Biochemist: The target is a bacterial cAMP-binding protein: MNLLDLFSRSDDVQEFAPGTSIFEQGAPGNVMYVVLSGEAEVRVNGRLIDAVRPGELLGEMALIDVHQRSATAVAKTHCRLAPVDEKRFLFMVQQTPFFSLHVMRVLAERLRRMNAHLAANLHKESPVEIGTNARASQGNLAHPTDNLLAM

The starting minibinder is: SSKRRKIMVKIFILLMRILYKRQQILQNLILLQEIEEERHKKKHGKHGKKHGKSSESEDEIEEEKIKKEIEQTRKELTKDRLELDRLLREFSQ

Co-folded model of the target and the binder:
Amino acid sequence: MNLLDLFSRSDDVQEFAPGTSIFEQGAPGNVMYVVLSGEAEVRVNGRLIDAVRPGELLGEMALIDVHQRSATAVAKTHCRLAPVDEKRFLFMVQQTPFFSLHVMRVLAERLRRMNAHLAANLHKESPVEIGTNARASQGNLAHPTDNLLAM
Amino acid sequence: SSKRRKIMVKIFILLMRILYKRQQILQNLILLQEIEEERHKKKHGKHGKKHGKSSESEDEIEEEKIKKEIEQTRKELTKDRLELDRLLREFSQ
Repeated sequence: MNLLDLFSRSDDVQEFAPGTSIFEQGAPGNVMYVVLSGEAEVRVNGRLIDAVRPGELLGEMALIDVHQRSATAVAKTHCRLAPVDEKRFLFMVQQTPFFSLHVMRVLAERLRRMNAHLAANLHKESPVEIGTNARASQGNLAHPTDNLLAM
Repeated sequence: SSKRRKIMVKIFILLMRILYKRQQILQNLILLQEIEEERHKKKHGKHGKKHGKSSESEDEIEEEKIKKEIEQTRKELTKDRLELDRLLREFSQ
């Protein structure tokens, strides 16, 4: 069971034509979206960060920490999105354990893609320029909770 | 119980914040690489001239701002991890 299965029968679906903005970086936001169909692009400071597909999330940070959008999301294809406000989000976290697991899986896979992107760029440049500070980071990251963030 | 569920929600929200901050660090590291690549191209590129002092100084200022942002995010991440440890202990009691 995944996020698409959980939201596939939603009545409150928003649709976005290709090329239209779903939300803009810096704008206020209090809703996240589950992508039901289509593909969206996520950009930060003009730079493409990720492509988001069915079963994945958009705009989740507006619910947990910030009052404004941290990125711009644009429909690459025709998109159908299920909106999730804060009340719905918290209810599902409390009452639907698989919801929380799927959210964490989606976020972890996003992090893995970004790590892979960074590693690919390191092959273009000298590894020494980035690796010289890794020793200090390792010494400070040996907490019992470090494994909760490992991929 | 209601207390354990509230702690579980706090733990989940905190984990999402931690992942977001790691994403921010990665974005900024990639940005630093892009700035360094552009400087390398200008130094060895087809322009044939060295950069002006003001152009090189602007790149250095931007890099310093990005590095400070990374450092600040790492400090916040450390605090988040300590809070996570506290919440996990509370959940286990």

All structures and binding outcomes here are computed, not measured in an assay.

What does R17F+L29F do to the binder?

Structural biologist: Predicted binding is reduced. R17 forms a salt bridge with target D65 and a hydrogen bond to the backbone of I64, while L29 rests on target L118. The variant cannot be placed reliably. Either bulky ring might fit poorly, but their effects cannot be separated.

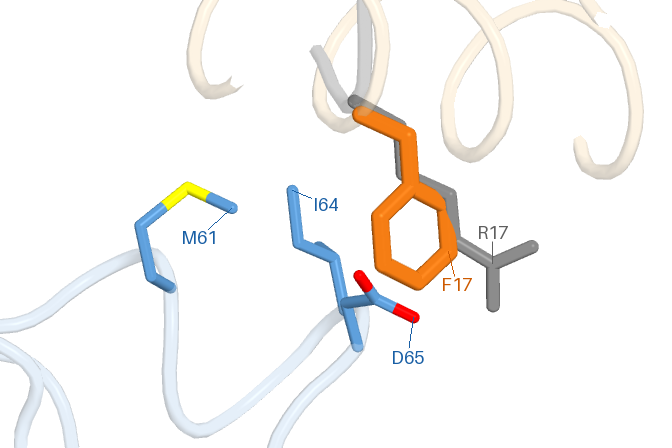
R17F laid onto the earlier pose near target M61, I64 and D65, with the old side chain gray, the new one orange and target residues blue. Only one of the repeated predictions is pictured each time, with dashes for its possible hydrogen bonds; the text counts only contacts that most of the models share.

Biochemist: And I30Q+E34Y, farther along the first helix?

Structural biologist: The pair is expected to hurt. I30 lies against target H117 and L118, whereas E34 only grazes target R47. No dependable pose emerges, though a polar glutamine plausibly suits that hydrophobic contact poorly.

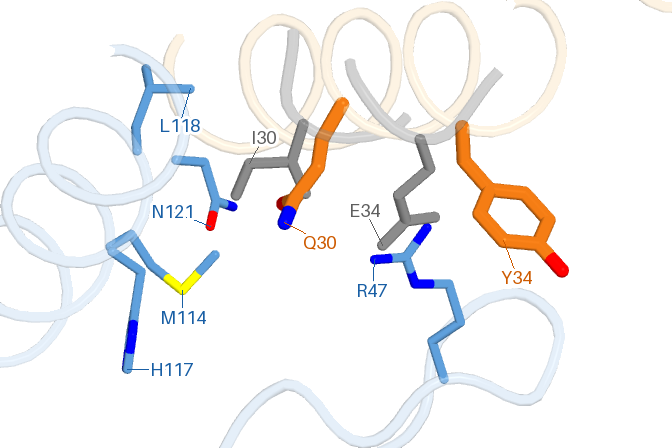
I30Q+E34Y near target R47, H117 and L118.

Biochemist: What about M16E+L82Q?

Structural biologist: The modelled interaction gets weaker, and the binder's placement becomes uncertain. M16 nestles among target I64, F89, V103 and L107, beside E60. Burying a negative charge near another is probably costly, although L82, on the second helix and without lasting target contacts, could matter for folding.

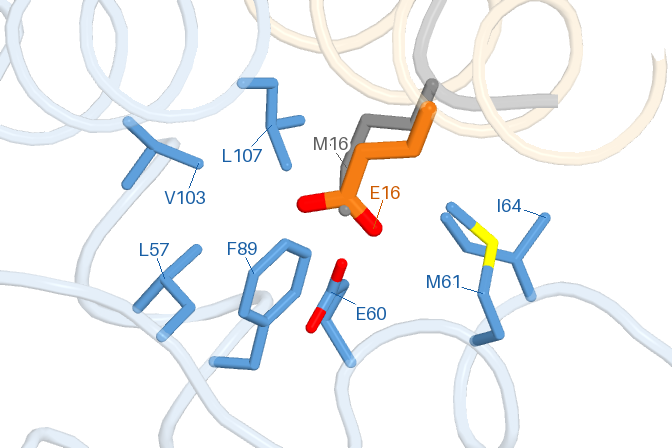
M16E among target E60, I64, F89, V103 and L107.

Biochemist: How does V9P+R81D fare?

Structural biologist: It is predicted to be deleterious. V9 touches target V93 and Q94, while R81 has no regular partner on the target. The new pose is unreliable; proline may disrupt the first helix, but it is not tested alone.

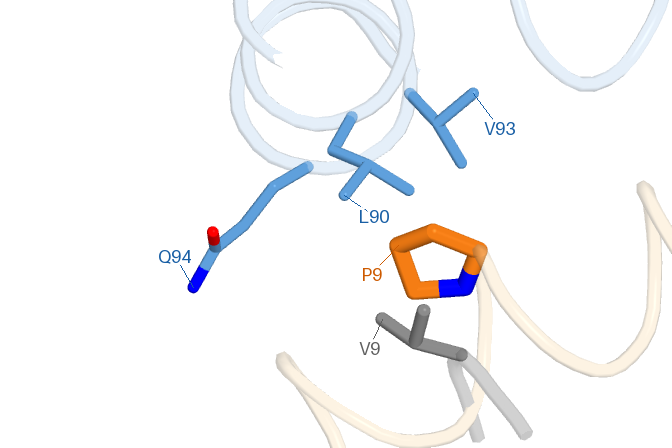
V9P beside target L90, V93 and Q94.

Biochemist: What happens with S55R?

Structural biologist: Predicted binding is unchanged. Neither side chain engages the target consistently from this spot on the second helix. The starting design remains the running best.

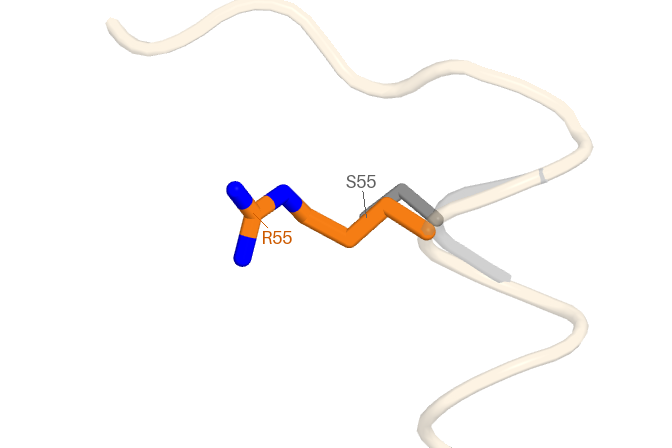
S55R, with the old binder laid onto the new pose and no target residue close enough to draw.

Biochemist: And R22F, in the first helix?

Structural biologist: It is predicted to be neutral. The arginine brushes target L111, and the phenylalanine settles against target L148. Binder F12 meanwhile loses target F89, possibly offsetting the gain. The substitution is not kept.

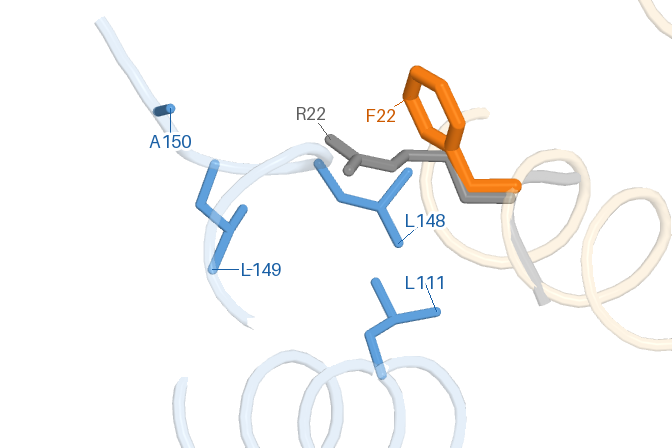
R22F near target L111 and L148.

Biochemist: What does E36N do?

Structural biologist: Predicted affinity holds level, so E36 stays. Neither residue makes a lasting target contact, and the charge seems dispensable.

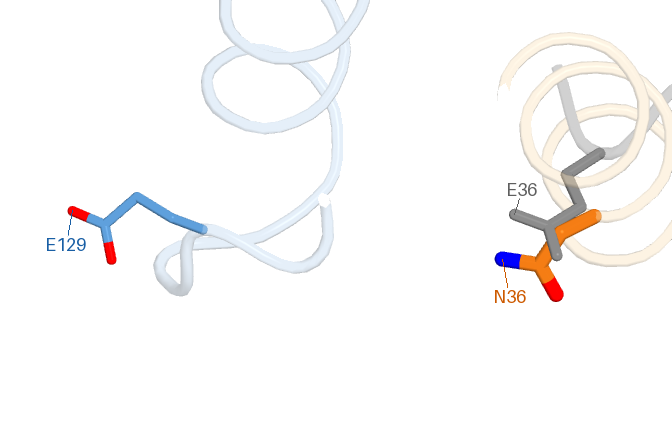
E36N near target E129.

Biochemist: How about R17K+Q23L?

Structural biologist: Predicted affinity rises sharply, making this the running best. Q23 touches only target M114, whereas L23 reaches R110, L111 and M114, a largely nonpolar patch that should suit leucine. K17 still leans on target I64 but gives up arginine's hydrogen bond and salt bridge, so losing those bonds need not explain the R17F+L29F result. The pose also shifts, bringing binder L26 onto target L111. Leucine is the likelier contributor, but neither substitution is isolated.

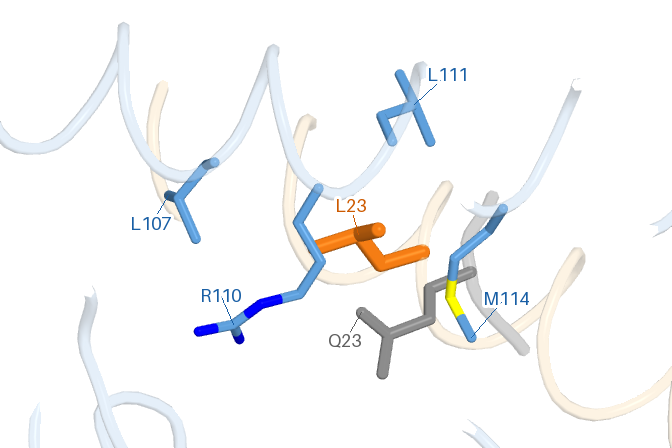
Q23L among target L107, R110, L111 and M114.

Biochemist: What comes of R5I on that background?

Structural biologist: The modelled interaction gets much weaker, so it is dropped. R5, near the start of the first helix, just reaches target Q94, and isoleucine has no persistent contact. Other contacts come and go, but none clearly accounts for so large a loss.

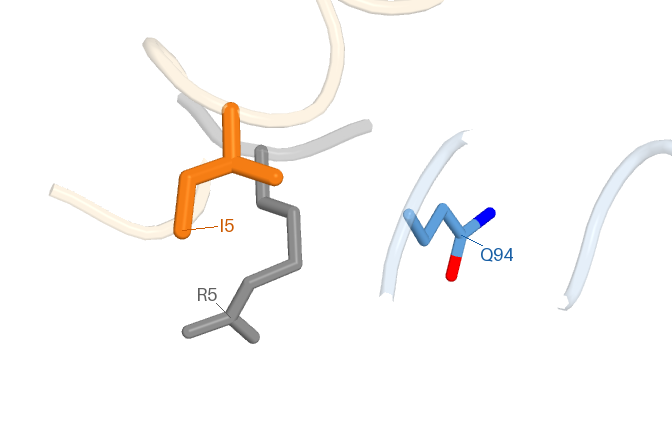
R5I near target Q94.

Biochemist: And R5H+E69K?

Structural biologist: Predicted binding is improved, and both substitutions enter the running best. Histidine turns arginine's glancing contact into a hydrogen bond with the backbone of target Q94, something isoleucine's side chain cannot do. That may be the benefit, although position 69, which stays off the target before and after, could contribute through charge or helix stability.

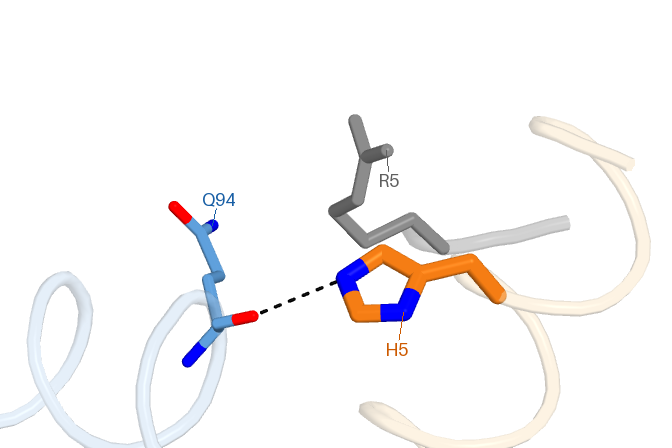
R5H beside target Q94.

Biochemist: What about E36S?

Structural biologist: It is expected to make no difference and is not retained. Serine, like glutamate and asparagine, finds no stable partner on the target.

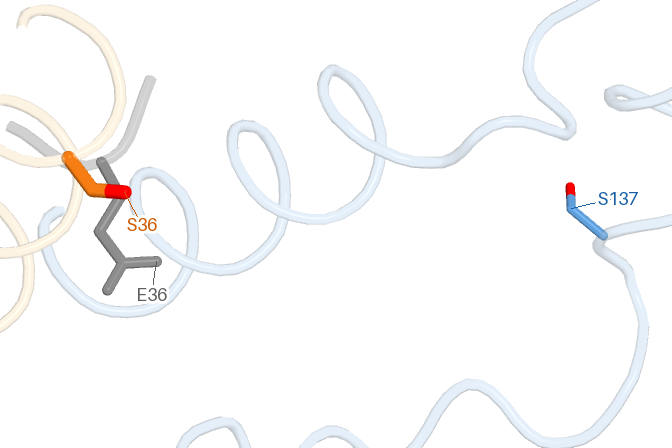
E36S near target S137.

Biochemist: What is the outcome of R22M+L23F?

Structural biologist: Predicted affinity falls steeply, and the pair is discarded. In the running best, R22 lies along target L111 and L148 and hydrogen-bonds to the backbones of T145 and D146. Methionine cannot supply those bonds, and phenylalanine may crowd the site L23 fills at target R110, L111 and M114. With no trustworthy pose, either could be responsible. R22F is tolerated earlier, but that is before the pose shifts.

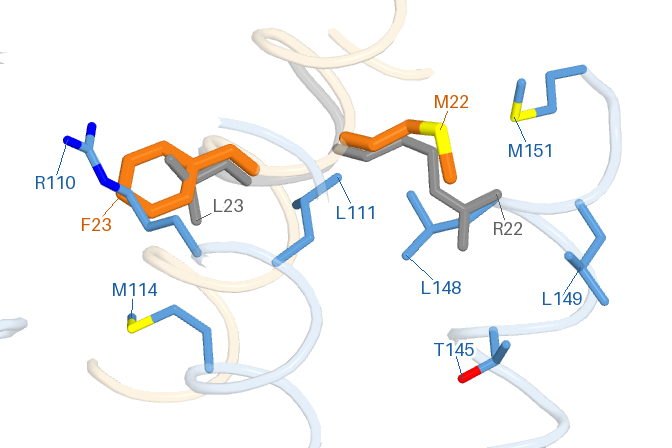
R22M+L23F near target R110, L111, M114, T145 and L148.

Biochemist: How does I30V turn out?

Structural biologist: The modelled interaction gets stronger, and this becomes the running best. Valine keeps isoleucine's contacts with target M114, H117 and L118 but lets go of I49, while binder Q27 regains target M114. A smaller side chain that is still hydrophobic, unlike the earlier glutamine, may let the helix seat more comfortably.

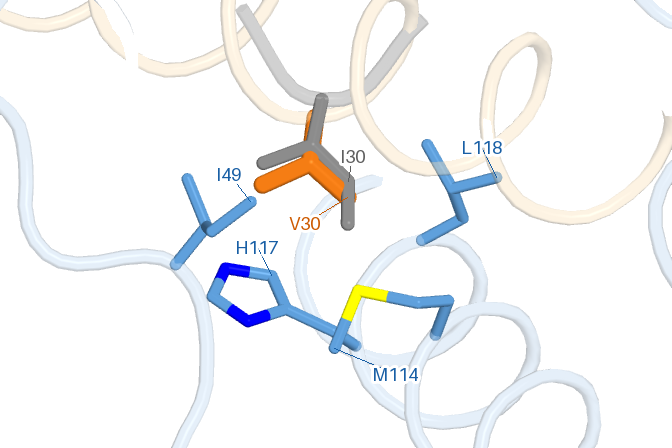
I30V among target I49, M114, H117 and L118.

Biochemist: And E83R, on the second helix?

Structural biologist: The charge reversal is predicted to be neutral and is left out. Neither residue holds a target contact. Binder E62 picks up a hydrogen bond to target N45, to no evident advantage.

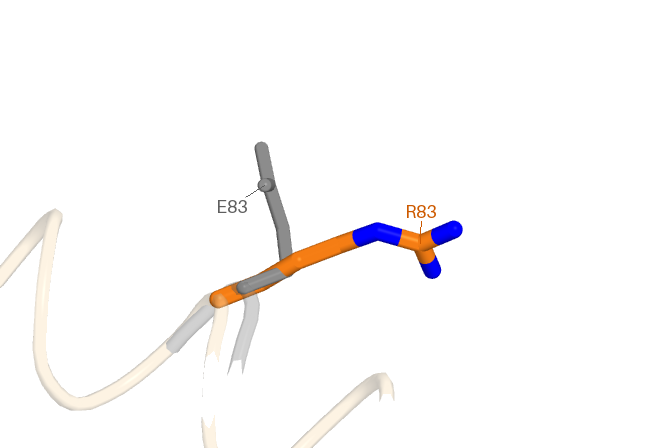
E83R, with no target residue close enough to draw.

Biochemist: What does I13R+K21Y do?

Structural biologist: It is expected to hurt badly and is not adopted. I13 lightly touches target I64, L90 and V93; arginine instead forms a salt bridge with target E86 and a hydrogen bond to the L63 backbone. Tyrosine trades the salt bridge between K21 and target D65 for contact with target M61. A charge beside that hydrophobic patch, or the lost bridge, could outweigh the new bonds.

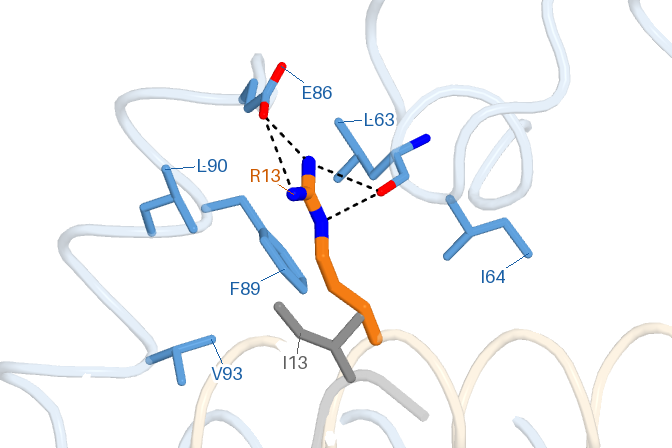
I13R near target L63, I64, E86, L90 and V93.

Biochemist: And S55R on the present running best?

Structural biologist: Once more, predicted binding is unchanged, and serine stays. Position 55 still has no sustained contact with the target.

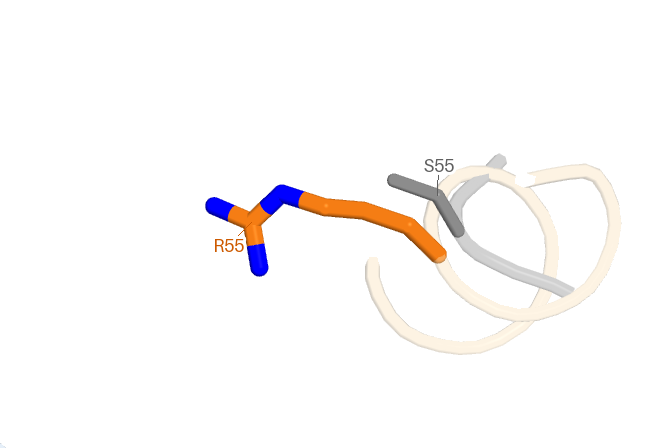
S55R, with no target residue near enough to show.

Biochemist: Which design is best overall?

Structural biologist: The one carrying R5H+R17K+Q23L+I30V+E69K, with a confidently modelled interface and predicted binding far stronger than at the start: SSKRHKIMVKIFILLMKILYKRLQILQNLVLLQEIEEERHKKKHGKHGKKHGKSSESEDEIEEEKIKKKIEQTRKELTKDRLELDRLLREFSQ

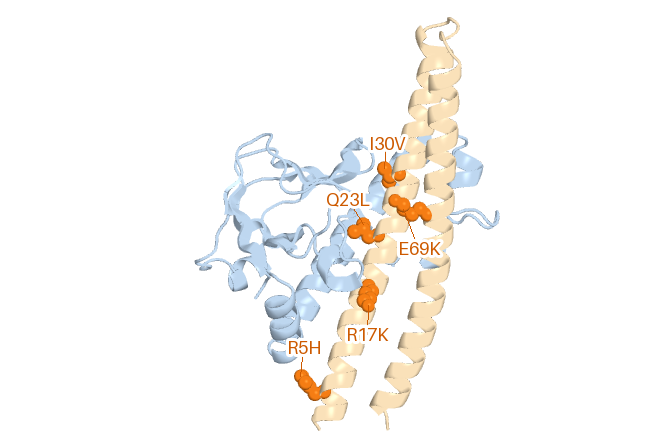
The final complex, with the target pale blue, the binder pale orange and side chains that differ from the start as orange spheres.

Biochemist: So what does this target want from a binder?

Structural biologist: The predictions favor a long helix with a hydrophobic face. Binder F12, L15, M16 and L19 cover the patch around target I64, F89, V103, M104 and L107. L23, L26, L29 and V30 continue across target L111, M114 and L118. Moderate size appears preferable there, with leucine at 23 and valine at 30, though only the valine is tested alone.

Around that face, the favored design uses polar side chains: binder H5 bonds to the backbone of target Q94, Y20 to target S70, R22 to the backbone of target T145, and Q33 to target N121. Binder K21 pairs with target D65, E38 and E62 with target R47, and R74 with target D146. The substitutions tried at binder positions 36, 55 and 83 matter little.

The predictions argue against isoleucine at binder position 5. Less certainly, because the substitutions come in pairs, they discourage proline at 9, charge at 13 or 16, glutamine at 30, aromatic rings at 17, 21, 23 or 29, and giving up the hydrogen bonds of R22.